A binder at this site has to cover exposed nonpolar side chains, spread over strands, a helix and a loop, while accommodating the arginines and the aspartate that lie among them. Burying the nonpolar surface is favorable, but a charged or polar group cut off from water needs a partner. The target is a FeoA-like domain-containing protein from Oerskovia, annotated as part of a ferrous iron transporter, and the binder is a 114-residue nanobody.

Target sequence: MNLAEVPPGTHVVLTSARAGARLTPTSDVRLRELGLRPGAGVTVALRTPFGGRVVLVGRRRIALDAATVRRFETAP

Starting nanobody: QVQLVESGGGLVQAGGSLRLSCAASGSSISLLVVGWYRQAPGKQRELVAAIFAVSPNEYADSVKGRFTLSRDNAKNTVYLQMNSLKPEDTAVYYCNVIAEREYWGQGTQVTVSS

Computed backbone of the complex, before any changes:
């Protein structure tokens, strides 16, 4: 399932990231710098306006928009 | 704890512009979602715009092309630039931050006269 389908309170591992038409290479680099890469453990914390998510990655809370969260596939 | 203070509201004629500020203290908002909402008298509060950590800003259809969000991380502040204002934009504007929970500012009044 993609990250947008993960219920709040759930911990998952990112398995892949699909390239998005609305994102730039700079945005992809920034996401990886924040720890959002395959193999990373992520907890979905809260929903945001416009269908995004707040996620916990390491010690950081990161607010991601709906399009970005749909790019990440996950596994338990 | 996050504290939010909105400013920049006022009275402006239709077609005019205002810039609202949402200054945060207590915690950095650079990776958080900051949203602007508005509530006109007798109406439900509505979502206007939001800025996320990395992605493009999101806007309600009613304000696209007229309103622009920006963030100044050095000042821990988010701005809402409102151009081509219309009387229907009249409302109290609130900023909102989602960290471990939602935080709200007190609101700033925007009044657009015809």
């Amino acid at each position: 399932m993609n990250l947008a389908e993960v219920p709040p309170g759930t911990h998952v591992v990112l398995t892949s990231a699909r390239a998005g038409a609305r994102l730039t290479p700079t945005s992809d680099v920034r996401l990886r710098e924040l720890g959002l890469r395959p193999g990373a453990g992520v907890t979905v914390a809260l929903r945001t306006p416009f269908g995004g998510r707040v996620v916990l990655v390491g010690r950081r809370r990161i607010a991601l928009d709906a399009a970005t969260v749909r790019r990440f596939e996950t596994a338990p | 704890q996050v504290q939010l203070v909105e400013s920049g509201g006022g009275l402006v004629q239709a077609g005019g512009s205002l810039r609202l500020s949402c200054a945060a203290s207590g915690s950095s908002i650079s990776l958080l979602v900051v949203g602007w909402y508005r509530q006109a008298p007798g109406k439900q509060r509505e979502l206007v715009a939001a800025i996320f950590a990395v992605s493009p800003n999101e806007y309600a259809d009613s304000v696209k092309g007229r309103f622009t969000l920006s963030r100044d991380n050095a000042k821990n502040t988010v701005y809402l630039q409102m151009n081509s204002l219309k009387p229907e934009d009249t409302a109290v504007y609130y900023c909102n931050v989602i960290a471990e929970r939602e935080y709200w500012g007190q609101g700033t009044q925007v009044t657009v006269s015809s």

All structures and binding changes here come from a computational model that judges predicted interfaces, with nothing measured. Numbering is sequential along each chain and follows no antibody scheme. Each variant is built on and compared with the template, the best design up to that point.

## Variant 1: E58→H + E102→D

The binder carrying E58→H + E102→D is predicted to underperform the template by a wide margin. Binder E58, in CDR2, rests against target F50, close to the like charge of target D65, while E102 in CDR3 makes no steady contact. The variant yields no reliable model of the complex, and the two substitutions cannot be judged separately.

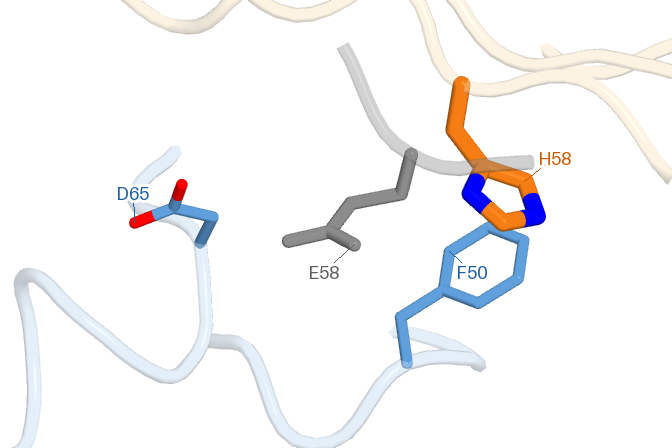
E58→H beside target F50 and D65, with the old side chain in gray, the new one in orange and target residues in blue. Here and below, any dashes link polar atoms that lie close in one sampled model; the text follows the consensus of the predictions, so the two can differ.

## Variant 2: F52→A + E100→V

The F52→A + E100→V variant should, by prediction, bind far less tightly than the template. Binder F52 in CDR2 lies across target T48, A63, L64 and D65, whereas E100 in CDR3 only grazes target L46 and R61. No dependable binding mode remains. Losing the ring is a plausible cause, though this pair does not isolate it.

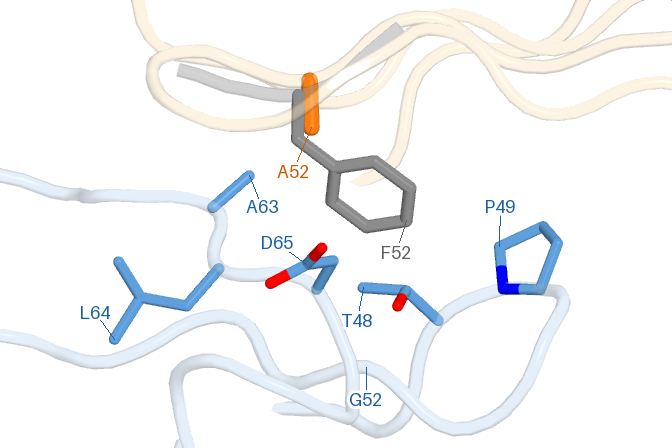
F52→A with target T48, A63, L64 and D65.

## Variant 3: A50→V

The predicted binding verdict on A50→V is much worsened. The methyl group of binder A50, in CDR2, touches the ring of target F50. Valine is also nonpolar, yet it leaves the model unable to place the binder confidently, which suggests little room for a larger side chain.

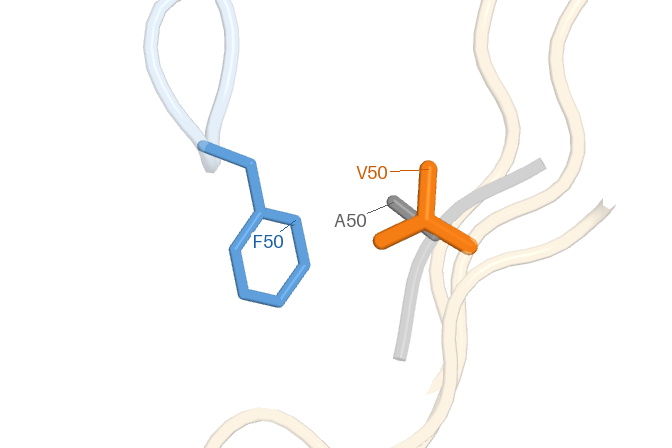
A50→V next to target F50.

## Variant 4: L31→I

As a variant of the template, L31→I is a far weaker binder in the model. Binder L31 in CDR1 nestles against target L34 and I62 and forms a backbone hydrogen bond with target A63. Isoleucine gives no trustworthy complex. It has leucine's size but branches nearer the backbone, so shape probably matters here.

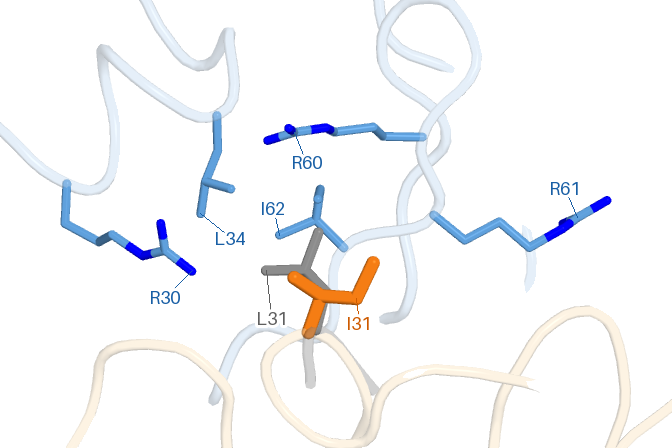
L31→I among target R30, L34, R60 and I62.

## Variant 5: E100→A

In the computational screen, E100→A is predicted to weaken binding sharply. Glutamate and alanine alike only brush target L46 and R61, and binder I98 even gains a contact with target P49. The contacts do not explain the drop, although a negative charge near R61 could help from a distance.

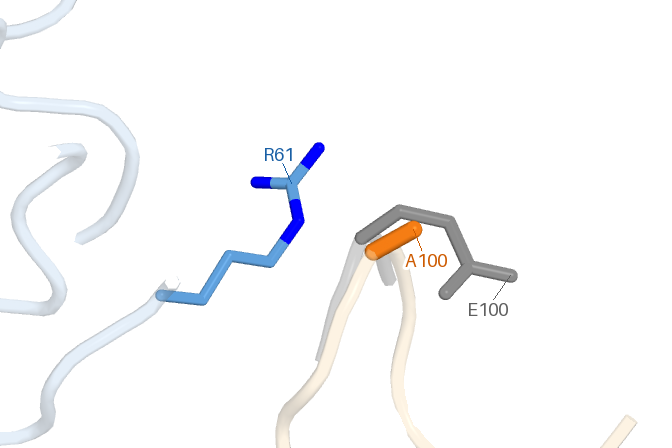
E100→A near target R61.

## Variant 6: A53→L

With A53→L in place, the binder is expected to fall far short of the template. Binder A53 in CDR2 hydrogen-bonds to target A63, backbone to backbone. With leucine, no convincing arrangement is found, perhaps because a long, branched side chain cannot fit where the two chains run so close.

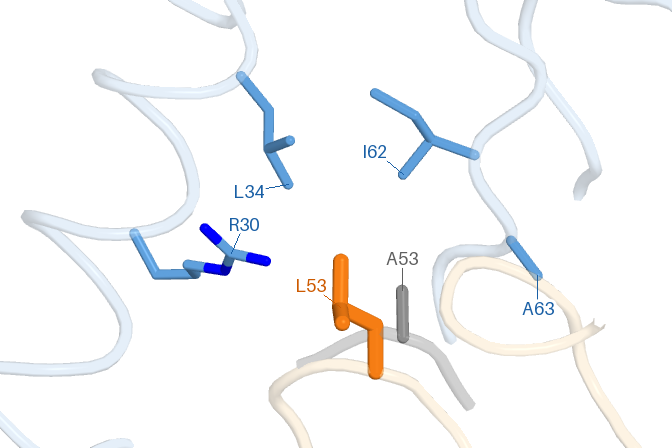
A53→L with target R30, L34, I62 and A63.

## Variant 7: S55→G + A99→D

The binder carrying S55→G + A99→D is predicted to outperform the template. Binder A99 in CDR3 only skims target L46 and R61, but aspartate forms a salt bridge with R61. In CDR2, S55 lightly touches target D65, and glycine lightly touches D65 and T68.

Elsewhere, binder L31 reaches target R60 and binder V54 reaches target L64, while binder I98 leaves target L46. Either substitution could be responsible for the gain, and both enter the template.

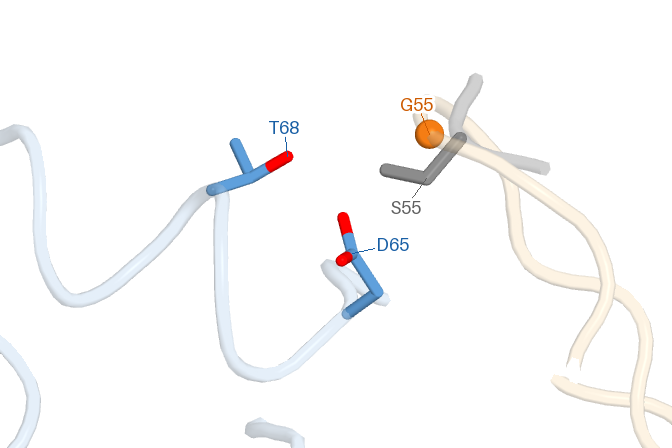
S55→G beside target D65 and T68.

## Variant 8: G55→S

The G55→S variant is expected to bind less tightly than the template. The restored serine makes only glancing contact with target L23, D65 and T68, and the new contacts of binder L31 with target R60 and binder V54 with target L64 disappear. Since D99 is still present, glycine makes a contribution of its own, possibly by letting CDR2 settle against the target.

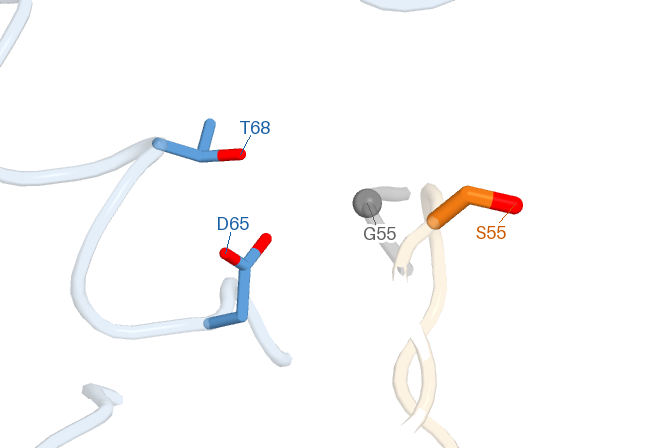
G55→S beside target D65 and T68.

## Variant 9: F52→D + Y59→W

For F52→D + Y59→W, the computed binding verdict is greatly worsened. Binder Y59 in CDR2 has only a faint contact with target F50, while binder F52 covers the patch from target T48 to D65. The complex can no longer be modelled with confidence. Aspartate would replace a ring with a negative charge beside target D65, a likely penalty, but tryptophan may contribute too.

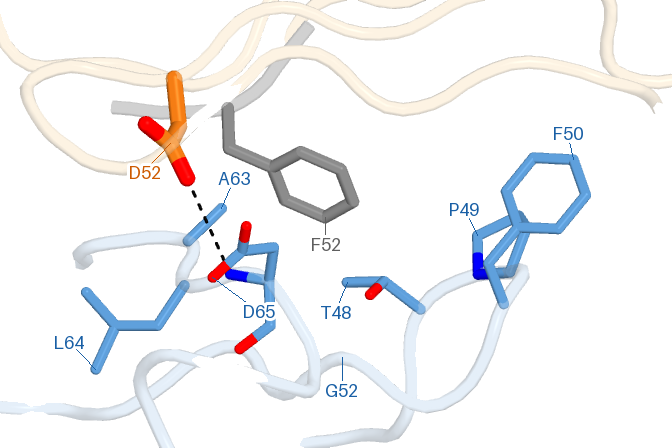
F52→D with target T48, A63, L64 and D65.

## Variant 10: E58→H

As a variant of the template, E58→H is a stronger predicted binder and is carried forward. Histidine keeps the contact with target F50, and it leans against and hydrogen-bonds to target D65, where glutamate placed a like charge. Trading repulsion for a hydrogen bond probably explains the gain. Binder V54 also adds a backbone hydrogen bond with target A63, while binder L31 loses target R60.

The poor result of variant 1 may therefore reflect E102→D, or the different template used there.

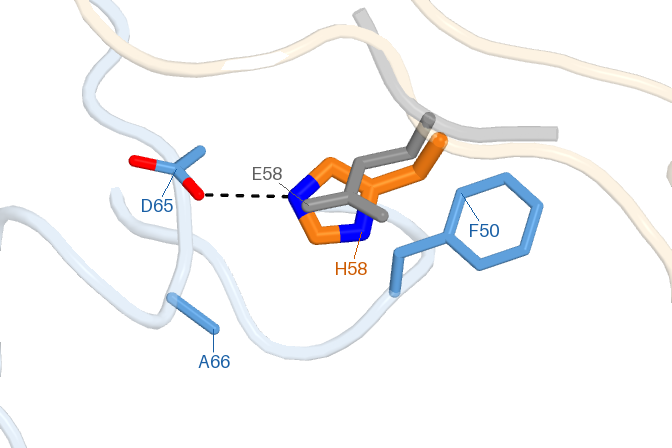
E58→H with target F50, D65 and A66.

## Variant 11: G55→S

Screened on the updated template, G55→S is predicted to weaken binding. Serine now touches and hydrogen-bonds to target D65, and binder V54 and I98 gain contacts with target S27 and V54, respectively. However, binder A53 loses a backbone hydrogen bond to target R30, and binder V54 loses both its backbone bond with target A63 and its contact with L64. One new hydrogen bond apparently does not make up for disturbing the loop.

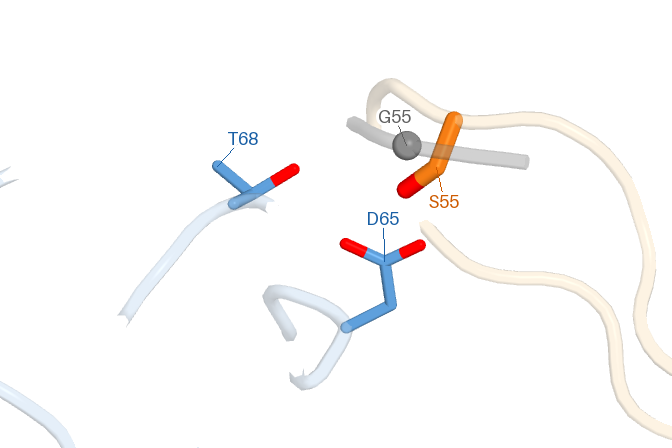
G55→S near target D65 and T68.

## Variant 12: N57→P

With N57→P in place, the binder roughly matches the template in predicted binding. Neither residue at this CDR2 position makes steady contact with the target, and the only loss is the contact of binder P56 with target D65. The loop seems to tolerate proline here, but the template keeps asparagine.

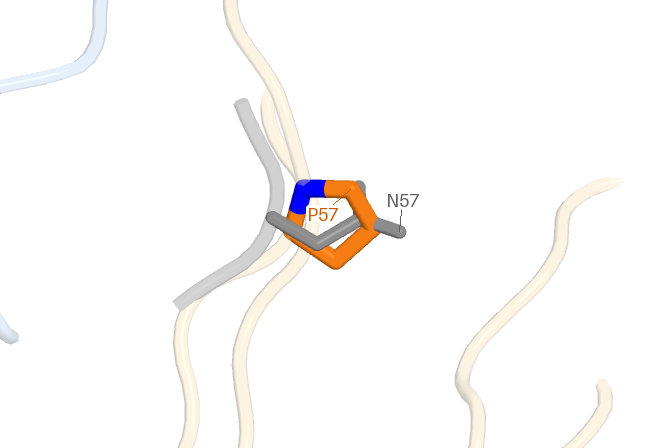
N57→P, with no target residue close enough to be drawn.

## Variant 13: A50→E

The binder carrying A50→E is predicted to underperform the template severely. Glutamate keeps alanine's contact with target F50 and adds a hydrogen bond to its backbone. Meanwhile, binder V54 loses its backbone bonds with target A63 and D65, and binder H58 loses its bond to D65. As with valine, extra bulk is the likely problem, here seeming to unseat CDR2.

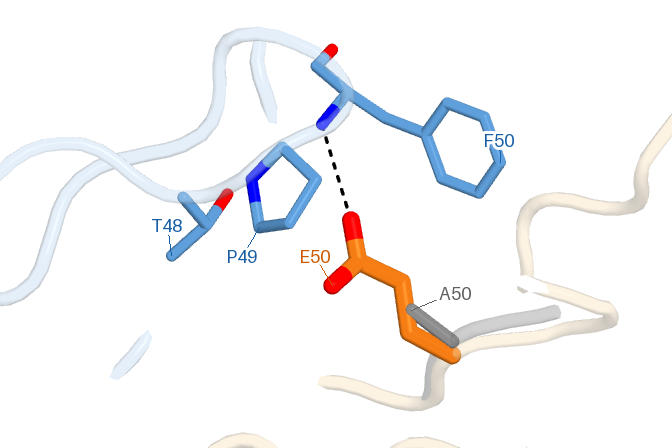
A50→E with target T48, P49 and F50.

## Variant 14: G55→F

According to the model, the G55→F variant should bind much less tightly than the template. Glycine sits just within reach of target D65 and T68, and phenylalanine leaves no credible docked structure. Together with the serine results, this suggests that the loop needs glycine's small size or its backbone freedom.

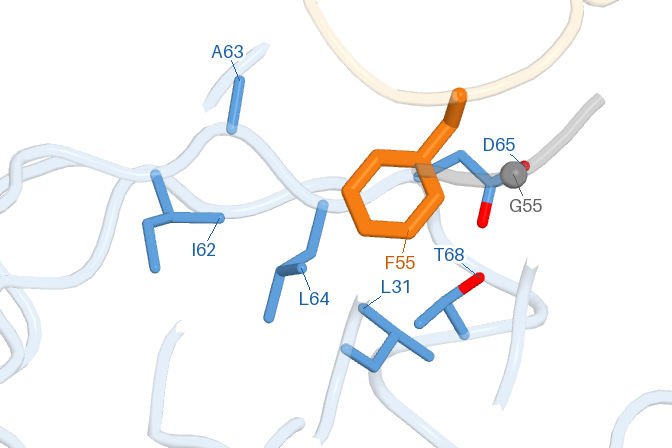
G55→F with target L31, L64, D65 and T68.

## Variant 15: F52→I

The modelled binding verdict on F52→I is far worse. The broad contact of binder F52 with target T48, A63, L64 and D65 gives way to an uncertain placement of the whole binder. This substitution comes alone and keeps the position nonpolar, so the flat aromatic ring itself appears to matter.

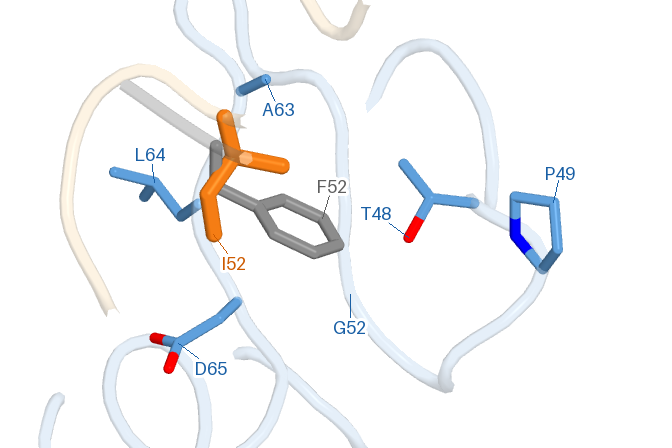
F52→I with target T48, A63, L64 and D65.

## Variant 16: L31→V + Y59→G

As a variant of the template, L31→V + Y59→G is predicted to be a much weaker binder. Valine keeps the contact with target I62 and the backbone bond with A63 but no longer reaches L34. Glycine, like tyrosine, hardly meets target F50.

Binder S30 gains a backbone hydrogen bond to target R30, but binder R71 also approaches that like charge. Binder V54 gains target S27 and loses its backbone bond with A63. The shortened side chain at 31 is a plausible cause, though removing Y59 could also matter.

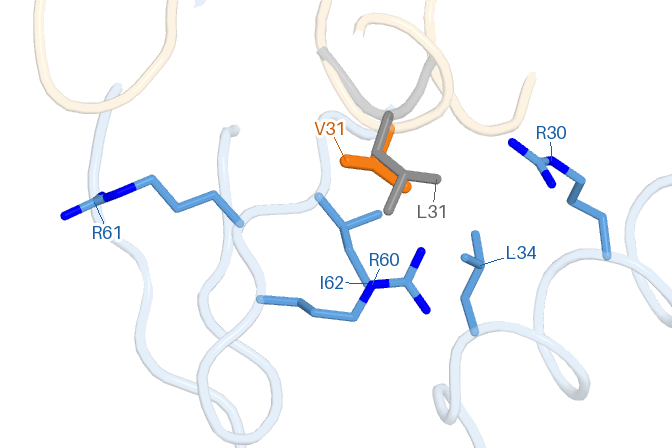
L31→V among target R30, L34, R60 and I62.

## Variant 17: A53→P

In the screen, A53→P is predicted to strengthen binding, and it joins the template. Alanine's backbone hydrogen bonds with target R30 and A63 are replaced by contact between the proline ring and A63. Binder V54 loses target L64 and its backbone bonds with A63 and D65 but gains target S27, and binder I98 gains target V54.

With so many hydrogen bonds lost, the contacts do not readily explain the gain. Proline is more compact than leucine and may hold the loop in a suitable shape.

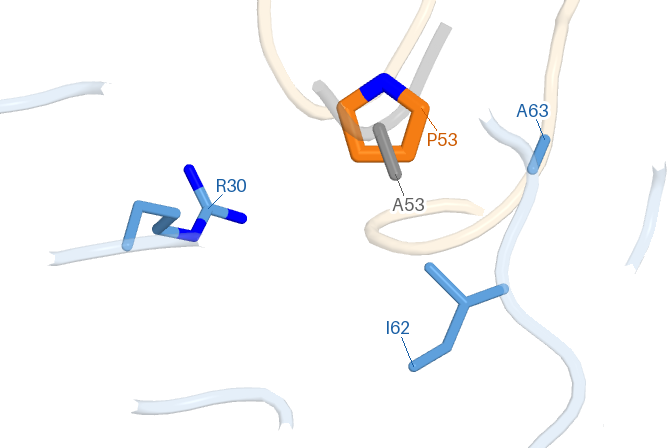
A53→P with target R30, I62 and A63.

## What the target wants

The best design overall carries A53→P + S55→G + E58→H + A99→D. It is predicted to bind far better than the starting nanobody, with a confidently modelled interface.

Final nanobody: QVQLVESGGGLVQAGGSLRLSCAASGSSISLLVVGWYRQAPGKQRELVAAIFPVGPNHYADSVKGRFTLSRDNAKNTVYLQMNSLKPEDTAVYYCNVIDEREYWGQGTQVTVSS

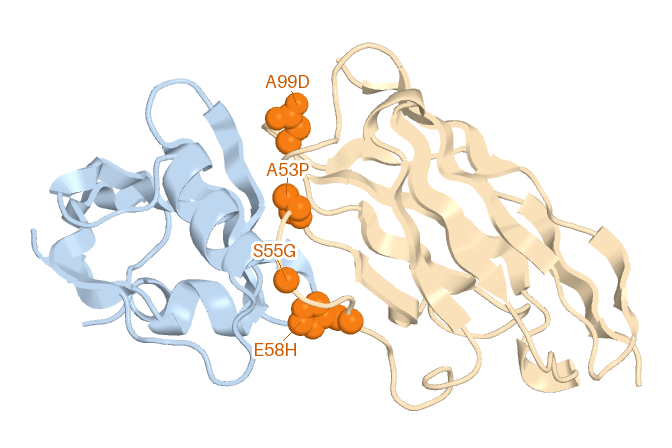
The final complex, with the target in pale blue, the binder in pale orange and the side chains that differ from the start as orange spheres.

The predictions favor a closely fitted nonpolar core. Binder position 31 suits leucine, which touches target L34, R60 and I62 and bonds through its backbone to A63. Position 52 suits an aromatic ring over target T48, A63, L64 and D65, and position 50 a small alanine against target F50. Binder V33, L47, V54 and I98 complete this surface, though none was varied.

Within CDR2, the model prefers proline at 53, glycine at 55 and histidine at 58 as a hydrogen-bonding partner for target D65. In CDR3 it favors acidic side chains facing target R61. Both D99 and E100 form salt bridges with it in the final design, although the benefit of D99 was never isolated.

The predictions argue against larger side chains at binder positions 50 and 55, leucine at 53, β-branched residues at 31, losing the ring at 52 or the acid at 100, and placing a negative charge beside target D65. An added hydrogen bond is not enough to justify a substitution, since those from S55 and E50 both come with weaker predicted binding.